Nanobody substitutions at a site on toxin RelG

A phenylalanine on a strand, set among mostly helical residues, marks the site on toxin RelG where this nanobody is modelled. Every structure is computed, and every judgment of binding is inferred from those structures, with nothing measured.

Target sequence: MSYRVEFSSAAKKQLKKMDRFDASLILSWIEKNLEGRVDPRAFGKGLTANRTGEWRYRVGSYRVLAVIEDDRLVVEVFKVGHRSTVYN

Starting binder: EVQLVESGGGLVQPGGSLRLSCAASGFNLRLNFMSWVRQAPGKGLEWVATIHPLGGDTDYVDSVKGRFTISRDNAKKSLYLQMNSLRAEDTAVYYCAKLDLYRPYYDSRGQGTLVTVSS

The predicted pose of the binder on its target:
């Protein structure tokens, strides 16, 4: 069973506004490591101790925040941003 | 492996229209920036248009704005360029291109399709 990556409208806007090379690096990382993969938790780190909440991935200086929805086999990216500002 | 195959070029009179197609395989079309570039005889490559991943926002070089439309059908794994109101200056080999993060030049593009705009 494999996961599909989906993007919130906010995450789409963040990717549209950033430098195209940086957006492409992030999306290439997602394509390689998350899209169609069976373990979205193989990379990154849970933002809570129980591994059922929000998940964070590192792509260079950027962070990708997602909710992993196991019942739908979806990784929903809800925020993308530079490591210095993404948690605001 | 990434493969891009352009088609739909031909001879057309000024003021005419053509629709170019690009069949894409070996990558997820919806997750990538995709562009059309062109090369007129004896000239370097010129960027024409880009469609953004996920949404569908588009950018165009000024000389084609209002005349050309880039589009994408992710289910058909295809990229398109609708070209209207063609001018002699649009004569070129047209290529679809995927941004190559390790080689910023055009080695992720197809063989091209020739568009000739002439009376």
């Amino acid at each position: 069973m494999s996961y599909r990556v989906e993007f919130s409208s906010a995450a789409k806007k963040q990717l549209k506004k950033m430098d195209r090379f940086d957006a492409s690096l992030i999306l290439s990382w997602i394509e390689k490591n998350l899209e169609g993969r069976v373990d979205p938790r193989a990379f990154g780190k849970g933002l809570t101790a129980n591994r059922t909440g929000e998940w964070r991935y590192r792509v260079g200086s950027y962070r990708v925040l997602a909710v992993i929805e196991d019942d739908r086999l979806v990784v929903e990216v809800f925020k993308v941003g530079h490591r210095s500002t993404v948690y605001n | 492996e990434v493969q891009l195959v352009e088609s739909g070029g031909g001879l057309v009179q000024p003021g005419g229209s053509l629709r170019l197609s690009c069949a894409a395989s070996g990558f997820n079309l919806r997750l990538n920036f995709m562009s059309w570039v062109r090369q007129a005889p004896g000239k370097g490559l010129e960027w024409v248009a880009t469609i953004h991943p996920l949404g569908g926002d588009t950018d165009y070089v000024d000389s084609v704005k209002g005349r050309f439309t880039i589009s994408r059908d992710n289910a058909k794994k295809s990229l398109y360029l609708q070209m209207n109101s063609l001018r002699a200056e649009d004569t070129a080999v047209y290529y679809c291109a995927k941004l190559d993060l390790y080689r910023p030049y055009y080695d992720s593009r197809g063989q091209g399709t020739l568009v000739t705009v002439s009376s």

Numbering is sequential along each chain and follows no antibody scheme. Every substitution is made in the incumbent, the best binder so far.

Trial 1. Leu101 to Lys changes a CDR3 residue resting against target Ser24. The way I read the prediction, this is a non-event for binding, and the incumbent stays. The lysine meets target Leu25 instead, and binder His52 gains contact with target Lys16. Lysine's long hydrocarbon stem may stand in for leucine along this helix.

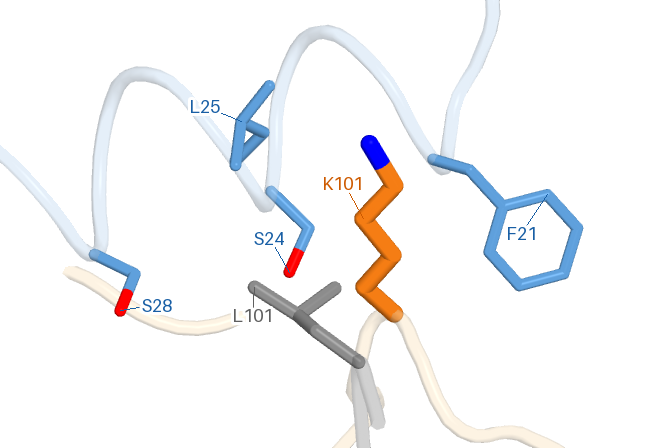
Leu101 to Lys, with the old side chain gray, the new one orange, and target Phe21, Ser24, Leu25 and Ser28 blue. Here and below, any dashes link polar atoms that lie close in one sampled model; the text goes by what most predictions agree on, which may be fewer bonds.

Trial 2. Leu31 to Tyr enlarges a CDR1 residue touching target Phe7, Glu31 and Glu35. The prediction is a tighter binder, which becomes the incumbent. Tyrosine keeps those contacts, reaches target Leu27 and hydrogen-bonds to Glu35. Its ring and hydroxyl seem to suit a patch that is part nonpolar, part acidic. Elsewhere, binder Arg30 is no longer near the like charge of target Arg4, binder Asn28 loses its backbone hydrogen bond, and binder Leu54 leaves target Lys12.

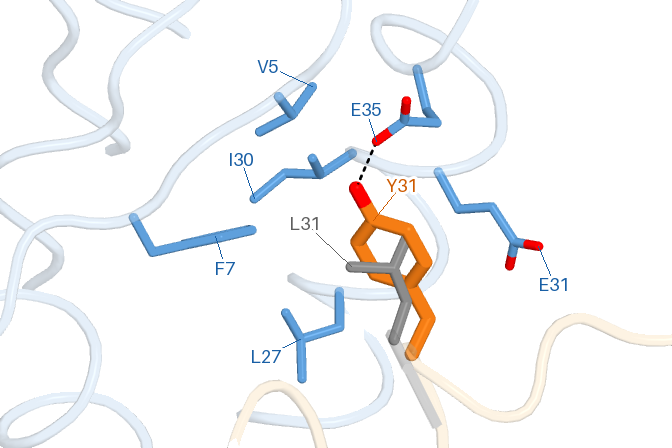
Leu31 to Tyr, with target Phe7, Leu27, Glu31 and Glu35.

Trial 3. Phe33 to Trp expands a CDR1 ring lying on target Arg20 and Ala23. Predicted binding afterward is weaker, so phenylalanine stays. Tryptophan trades target Ala23 for Ser24, and other contacts shift: binder Leu54 exchanges target Leu27 for Lys12 and Leu15, and binder Asp57 loses its salt bridge. The larger ring may disturb how the neighbouring loops sit.

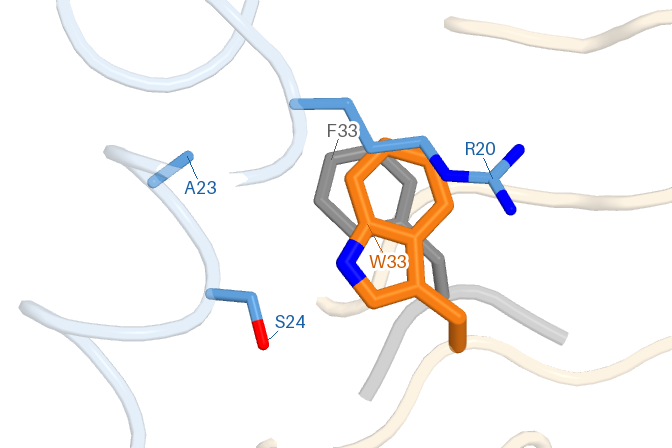
Phe33 to Trp, with target Arg20, Ala23 and Ser24.

Trial 4. Asp57 to Tyr replaces a CDR2 residue that forms a salt bridge with target Lys16. The substitution is about neutral for predicted affinity and is not kept. Tyrosine lies against target Lys13 and Lys16, so either this packing compensates or the bridge contributes little.

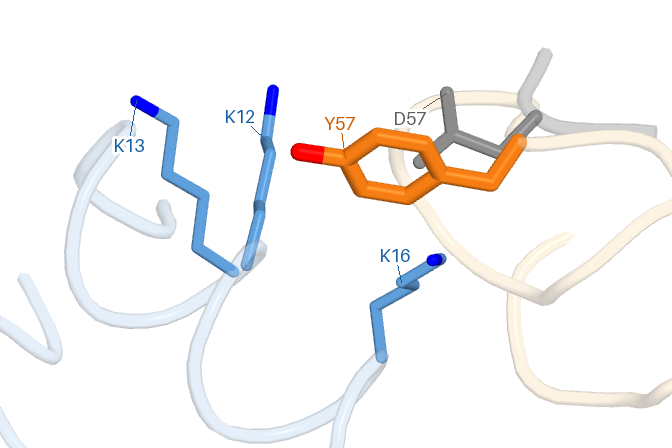
Asp57 to Tyr, with target Lys12, Lys13 and Lys16.

Trial 5. Arg30 to Asn, Pro53 to Leu and Leu54 to Lys come together. In CDR1, the arginine hydrogen-bonds to the backbone of target Val5 and pairs with Glu35. In CDR2, both old residues touch target Leu27, and the leucine also meets Phe7. I see a large predicted loss for binding, and the incumbent stands. No reliable bound arrangement emerges. Losing the arginine's bonds and placing a charge beside nonpolar residues are plausible causes, but they cannot be separated.

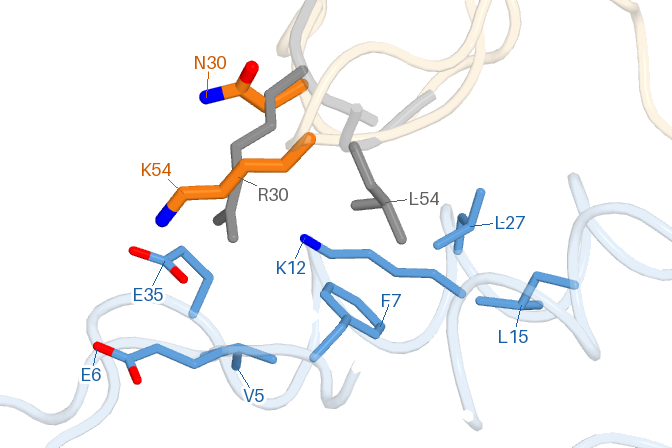
Leu54 to Lys and Arg30 to Asn, with target Val5, Phe7, Leu27 and Glu35.

Trial 6. Arg30 to Leu and Tyr31 to Phe alter both partners of target Glu35, while Leu99 to Val shortens a CDR3 residue grazing target Arg20 and Ser24. The set is expected to make a looser binder and is dropped. Neither Leu30 nor Val99 holds a lasting contact. Phe31 still packs against the target but cannot hydrogen-bond to Glu35. The lost polar bonds may explain the decline, although binder Asn28 regains its backbone bond.

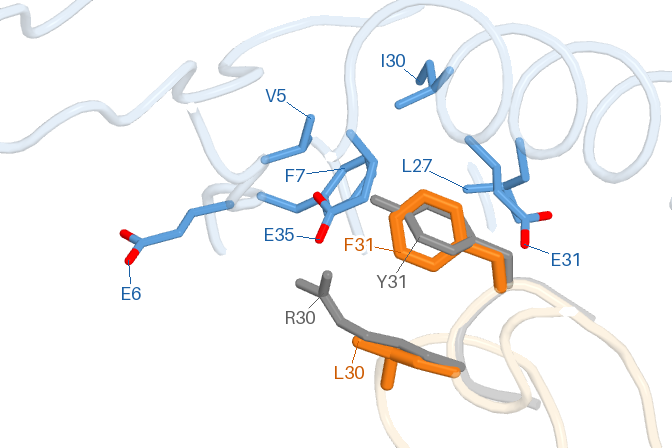
Tyr31 to Phe and Arg30 to Leu, with target Val5, Phe7, Glu31 and Glu35.

Trial 7. Asn28 to Ile changes a CDR1 residue that only brushes target Glu31, and Leu54 to Ile reshapes one touching target Phe7 and Leu27. Modelled binding after the pair is stronger, and both carry forward. Ile28 packs against target Glu31 and Glu35, with a backbone hydrogen bond to Glu31. Ile54 spans target Lys12, Leu15, Lys16 and Leu27. Binder Asn32 also gains a bond to target Glu31, while binder Asp57 loses its bridge. Either substitution could supply the better fit.

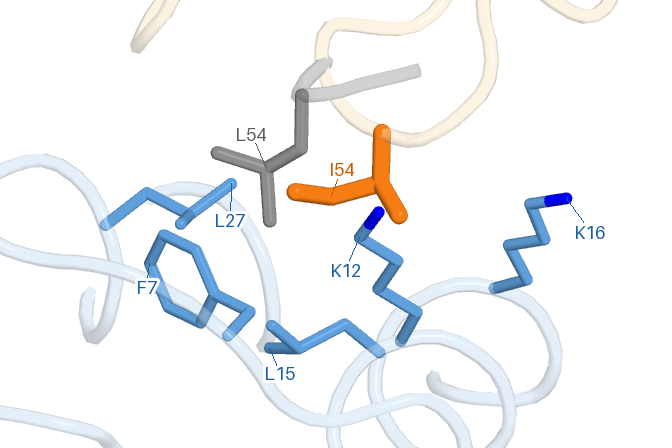
Leu54 to Ile, with target Phe7, Lys12, Leu15, Lys16 and Leu27.

Trial 8. Ile54 to Ser puts a small polar residue where isoleucine meets target Lys12, Leu15, Lys16 and Leu27. The substitution sharply reduces predicted affinity, so isoleucine stays. The binder can no longer be placed with confidence. Serine probably offers too little nonpolar surface to these leucines and lysine stems.

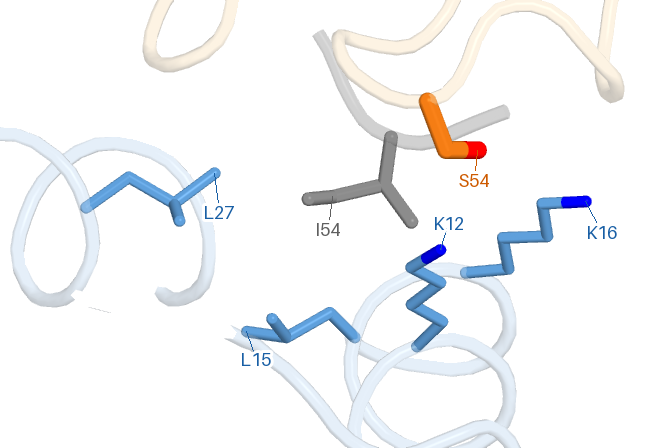
Ile54 to Ser, with target Lys12, Leu15, Lys16 and Leu27.

Trial 9. Leu101 to Ile moves the branch of a side chain now touching target Phe21, Ser24 and Leu25. To my eye, predicted binding is essentially unchanged, and the incumbent remains. Isoleucine keeps the last two contacts and gives up Phe21. Together with the lysine result, this suggests a tolerant position.

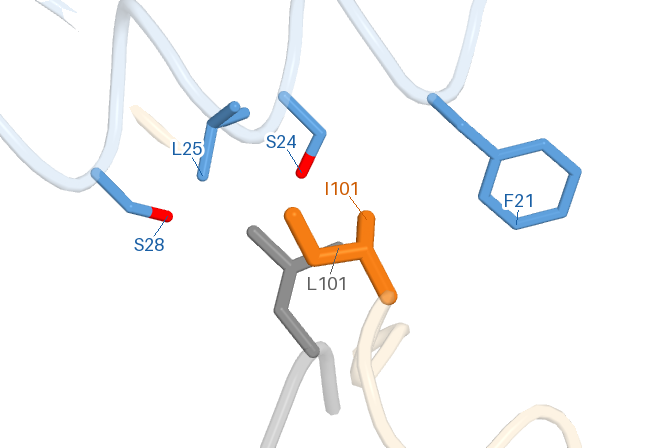
Leu101 to Ile, with target Phe21, Ser24, Leu25 and Ser28.

Trial 10. Tyr105 to Pro changes a CDR3 residue with no persistent target contact. By prediction it makes the binder tighter, and it joins the incumbent. Proline has no persistent contact either. Binder Asp57 regains its bridge to target Lys16, but that bridge looks dispensable in trial 4, so the contacts explain little. Proline may restrict the loop to a useful shape.

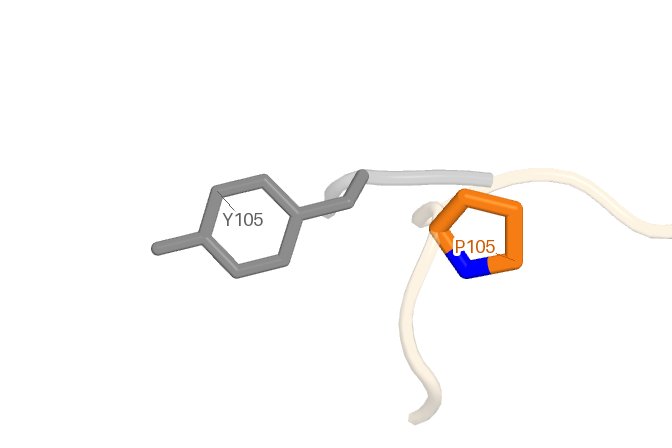
Tyr105 to Pro, with no target residue near enough to draw.

Trial 11. Ile28 to Asn and Ile54 to Ser replace two isoleucines, the first lying on target Glu31 and Glu35, the second now on target Phe7, Lys12, Leu15, Lys16 and Leu27. Computed binding afterward is far weaker, and neither is kept. The model gives no trustworthy complex. Serine alone has this effect in trial 8, so the asparagine's share is unknown.

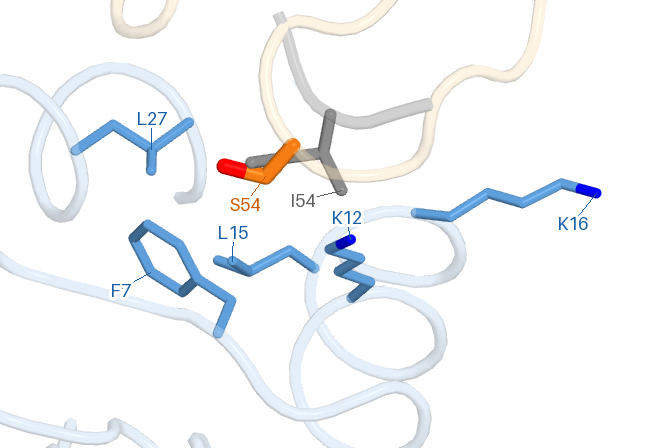
Ile54 to Ser, with target Phe7, Lys12, Leu15, Lys16 and Leu27.

Trial 12. Ile28 to Asn is paired with Arg30 to Phe, changing CDR1 residues that between them contact target Val5, Glu31 and Glu35. The substitutions reduce predicted affinity and are set aside. Asn28 only skims target Glu31, and Phe30 finds no stable partner. Binder Asn32 loses its hydrogen bond, and binder Ile54 leaves target Leu15 and Lys16. A looser CDR1 may thus unsettle CDR2, though neither substitution is isolated.

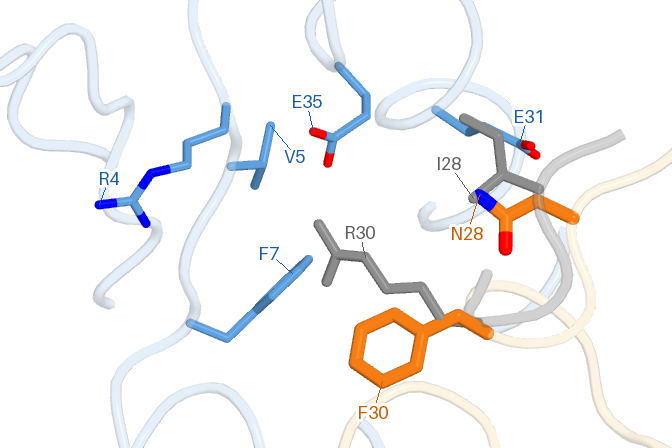
Ile28 to Asn and Arg30 to Phe, with target Val5, Glu31 and Glu35.

Trial 13. Arg30 to Val and Tyr31 to Ala shrink two neighbours. The arginine bonds to target Val5 and Glu35, and the tyrosine covers target Phe7, Leu27, Ile30, Glu31 and Glu35. As I see it, this is a heavy predicted loss, and the incumbent holds. The binder's placement becomes uncertain. Presumably the short side chains replace neither the polar bonds nor the ring's packing.

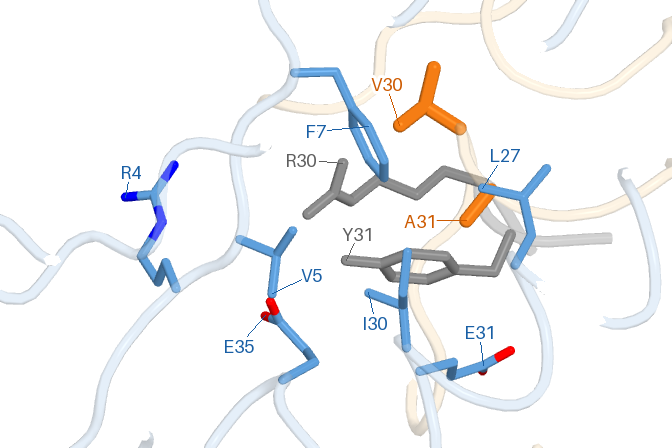
Tyr31 to Ala and Arg30 to Val, with target Val5, Phe7, Leu27 and Glu35.

Trial 14. Tyr31 to Phe, Phe33 to Ile and Ile54 to Glu span two loops. The tyrosine bonds to target Glu35, the phenylalanine lies on target Arg20, Ala23 and Ser24, and the isoleucine sits by target Leu15 and Leu27. The set is predicted to make a far looser binder and is discarded. There is no dependable complex to inspect. Glutamate may suit the leucines poorly despite the nearby lysines, but the other changes could also contribute.

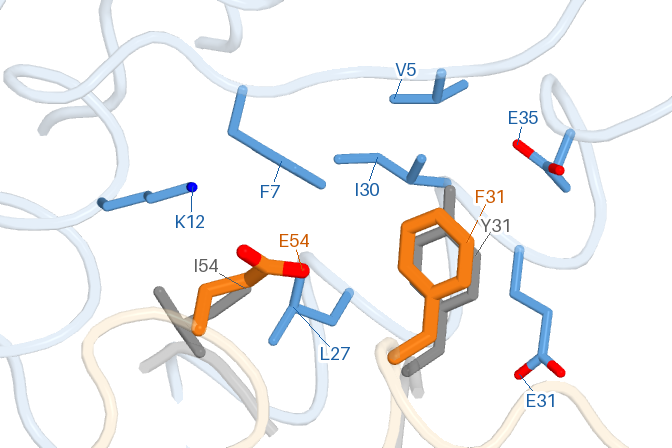
Tyr31 to Phe and Ile54 to Glu, with target Phe7, Lys12, Leu27 and Glu35.

Trial 15. Tyr31 to Asn puts a short amide in place of the ring that reaches from target Phe7 to Glu35. Predicted binding afterward is much weaker, so tyrosine stays. No convincing binding geometry is found. The ability to hydrogen-bond is apparently insufficient without the ring's reach and surface.

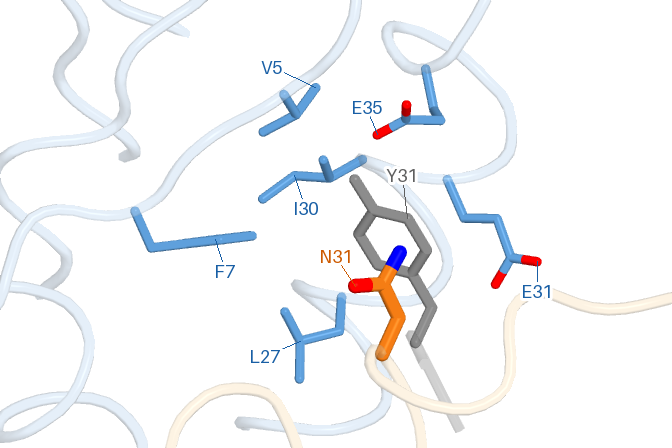
Tyr31 to Asn, with target Phe7, Leu27, Ile30, Glu31 and Glu35.

Trial 16. Ile28 to Tyr, Arg30 to Asn and Ile54 to Tyr alter contacts with target Glu31, Glu35, Val5 and the patch around Leu15. The substitutions greatly reduce modelled affinity, and none is retained. Tyr28 holds target Glu31 but loses Glu35, Asn30 has no regular contact, and Tyr54 reaches only target Phe7 and Lys12. The missing arginine and an oversized ring at binder position 54 are both possible causes.

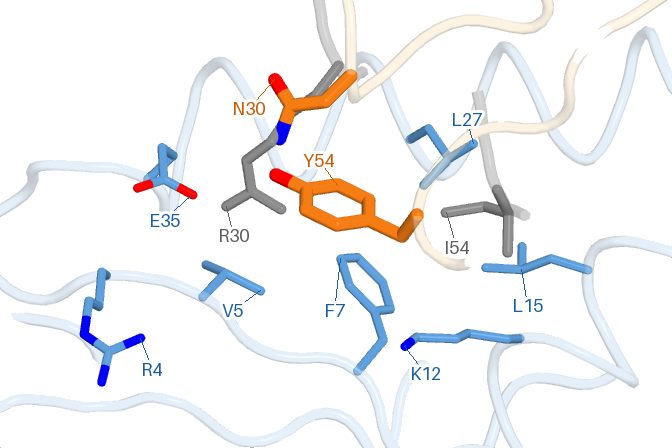
Ile54 to Tyr and Arg30 to Asn, with target Val5, Phe7, Lys12, Leu15 and Glu35.

Trial 17. Tyr31 to Arg puts a positive charge where the ring meets target Glu31, Glu35 and their nonpolar neighbours. I read the prediction as a large loss for binding, and the incumbent is unchanged. The complex cannot be modelled reliably. Arginine could complement the glutamates, but it probably fits target Phe7, Leu27 and Ile30 poorly.

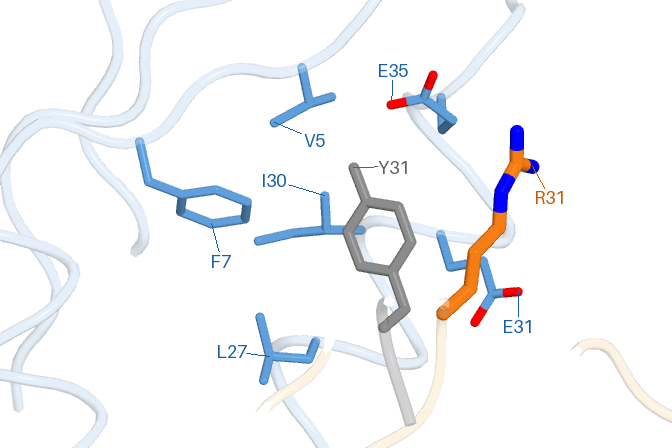
Tyr31 to Arg, with target Phe7, Leu27, Ile30, Glu31 and Glu35.

Trial 18. Ile28 to Arg comes with Pro104 to Gly and Asp107 to Gly. The isoleucine touches target Glu31 and Glu35, while the two CDR3 residues have no consistent contact. The set is expected to make a tighter binder and becomes the incumbent. Arg28 keeps the backbone bond to target Glu31 and the packing on Glu35, without a salt bridge. Gly104 grazes target Phe21, and Gly107 remains unengaged. Binder Leu99 now lies on target Arg20 and Phe21, binder Pro105 reaches that same arginine, and binder Leu101 leaves the phenylalanine. The glycines may let CDR3 settle closer, but no single substitution can be credited.

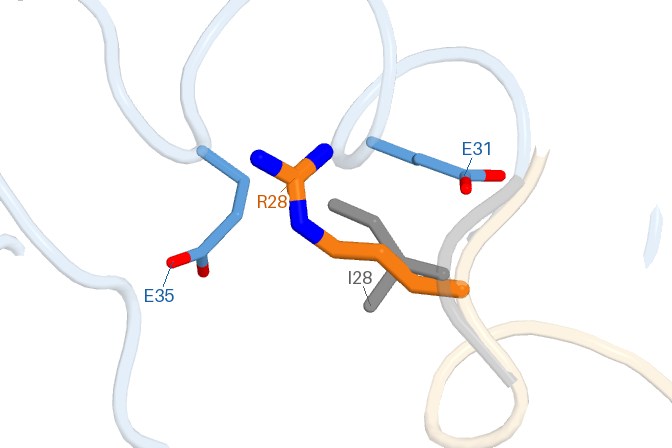
Ile28 to Arg, with target Glu31 and Glu35.

Trial 19. Pro105 to Asp replaces a ring now resting on target Arg20 and Phe21. Computed binding afterward is far weaker, and proline stays. Aspartate makes no lasting contact, even with the arginine. Binder Leu99 loses its packing on both target residues, although binder Leu101 returns to the phenylalanine. This is consistent with proline shaping the loop.

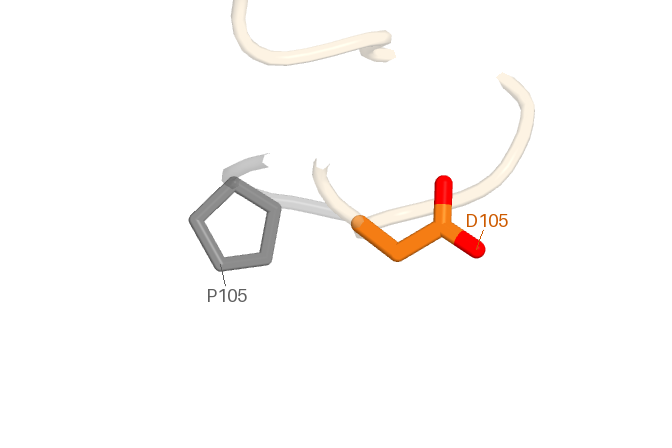
Pro105 to Asp, with the old binder laid onto the new pose and no target residue near enough to draw.

The best design overall is the incumbent from trial 18, predicted to bind far better than the start. It differs by Asn28 to Arg, Leu31 to Tyr, Leu54 to Ile, Pro104 to Gly, Tyr105 to Pro and Asp107 to Gly.

Final binder: EVQLVESGGGLVQPGGSLRLSCAASGFRLRYNFMSWVRQAPGKGLEWVATIHPIGGDTDYVDSVKGRFTISRDNAKKSLYLQMNSLRAEDTAVYYCAKLDLYRGPYGSRGQGTLVTVSS

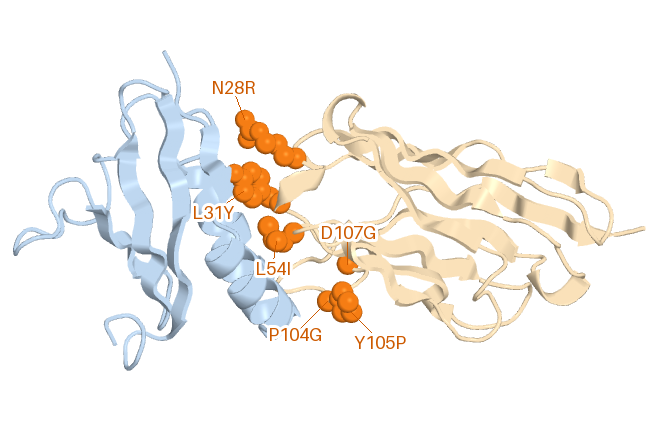
The whole final complex, with the target pale blue, the binder pale orange and the side chains that differ from the start as orange spheres.

Against this target, the predictions favor an interface built on binder positions 31 and 54. Position 31 does best with tyrosine, its ring on target Phe7, Leu27 and Ile30 and its hydroxyl available to Glu35. Position 54 suits a branched nonpolar side chain such as isoleucine, set against target Leu15 and Leu27. Binder Arg30 ties target Val5 and Glu35 to the loop and appears worth keeping, though it is only ever replaced alongside other residues. Phenylalanine at binder position 33 and proline at 105 are favored near target Arg20, while positions 57 and 101 tolerate the changes tried, and 28 accommodates isoleucine or arginine.

The predictions argue against a short polar or positively charged residue at binder position 31, serine at 54, tryptophan at 33 and aspartate at 105. Charged or aromatic residues at 54 are also suspect, on the evidence of combined substitutions only. Although the site is rich in charges, the models do not favor giving up a well-packed side chain to match one.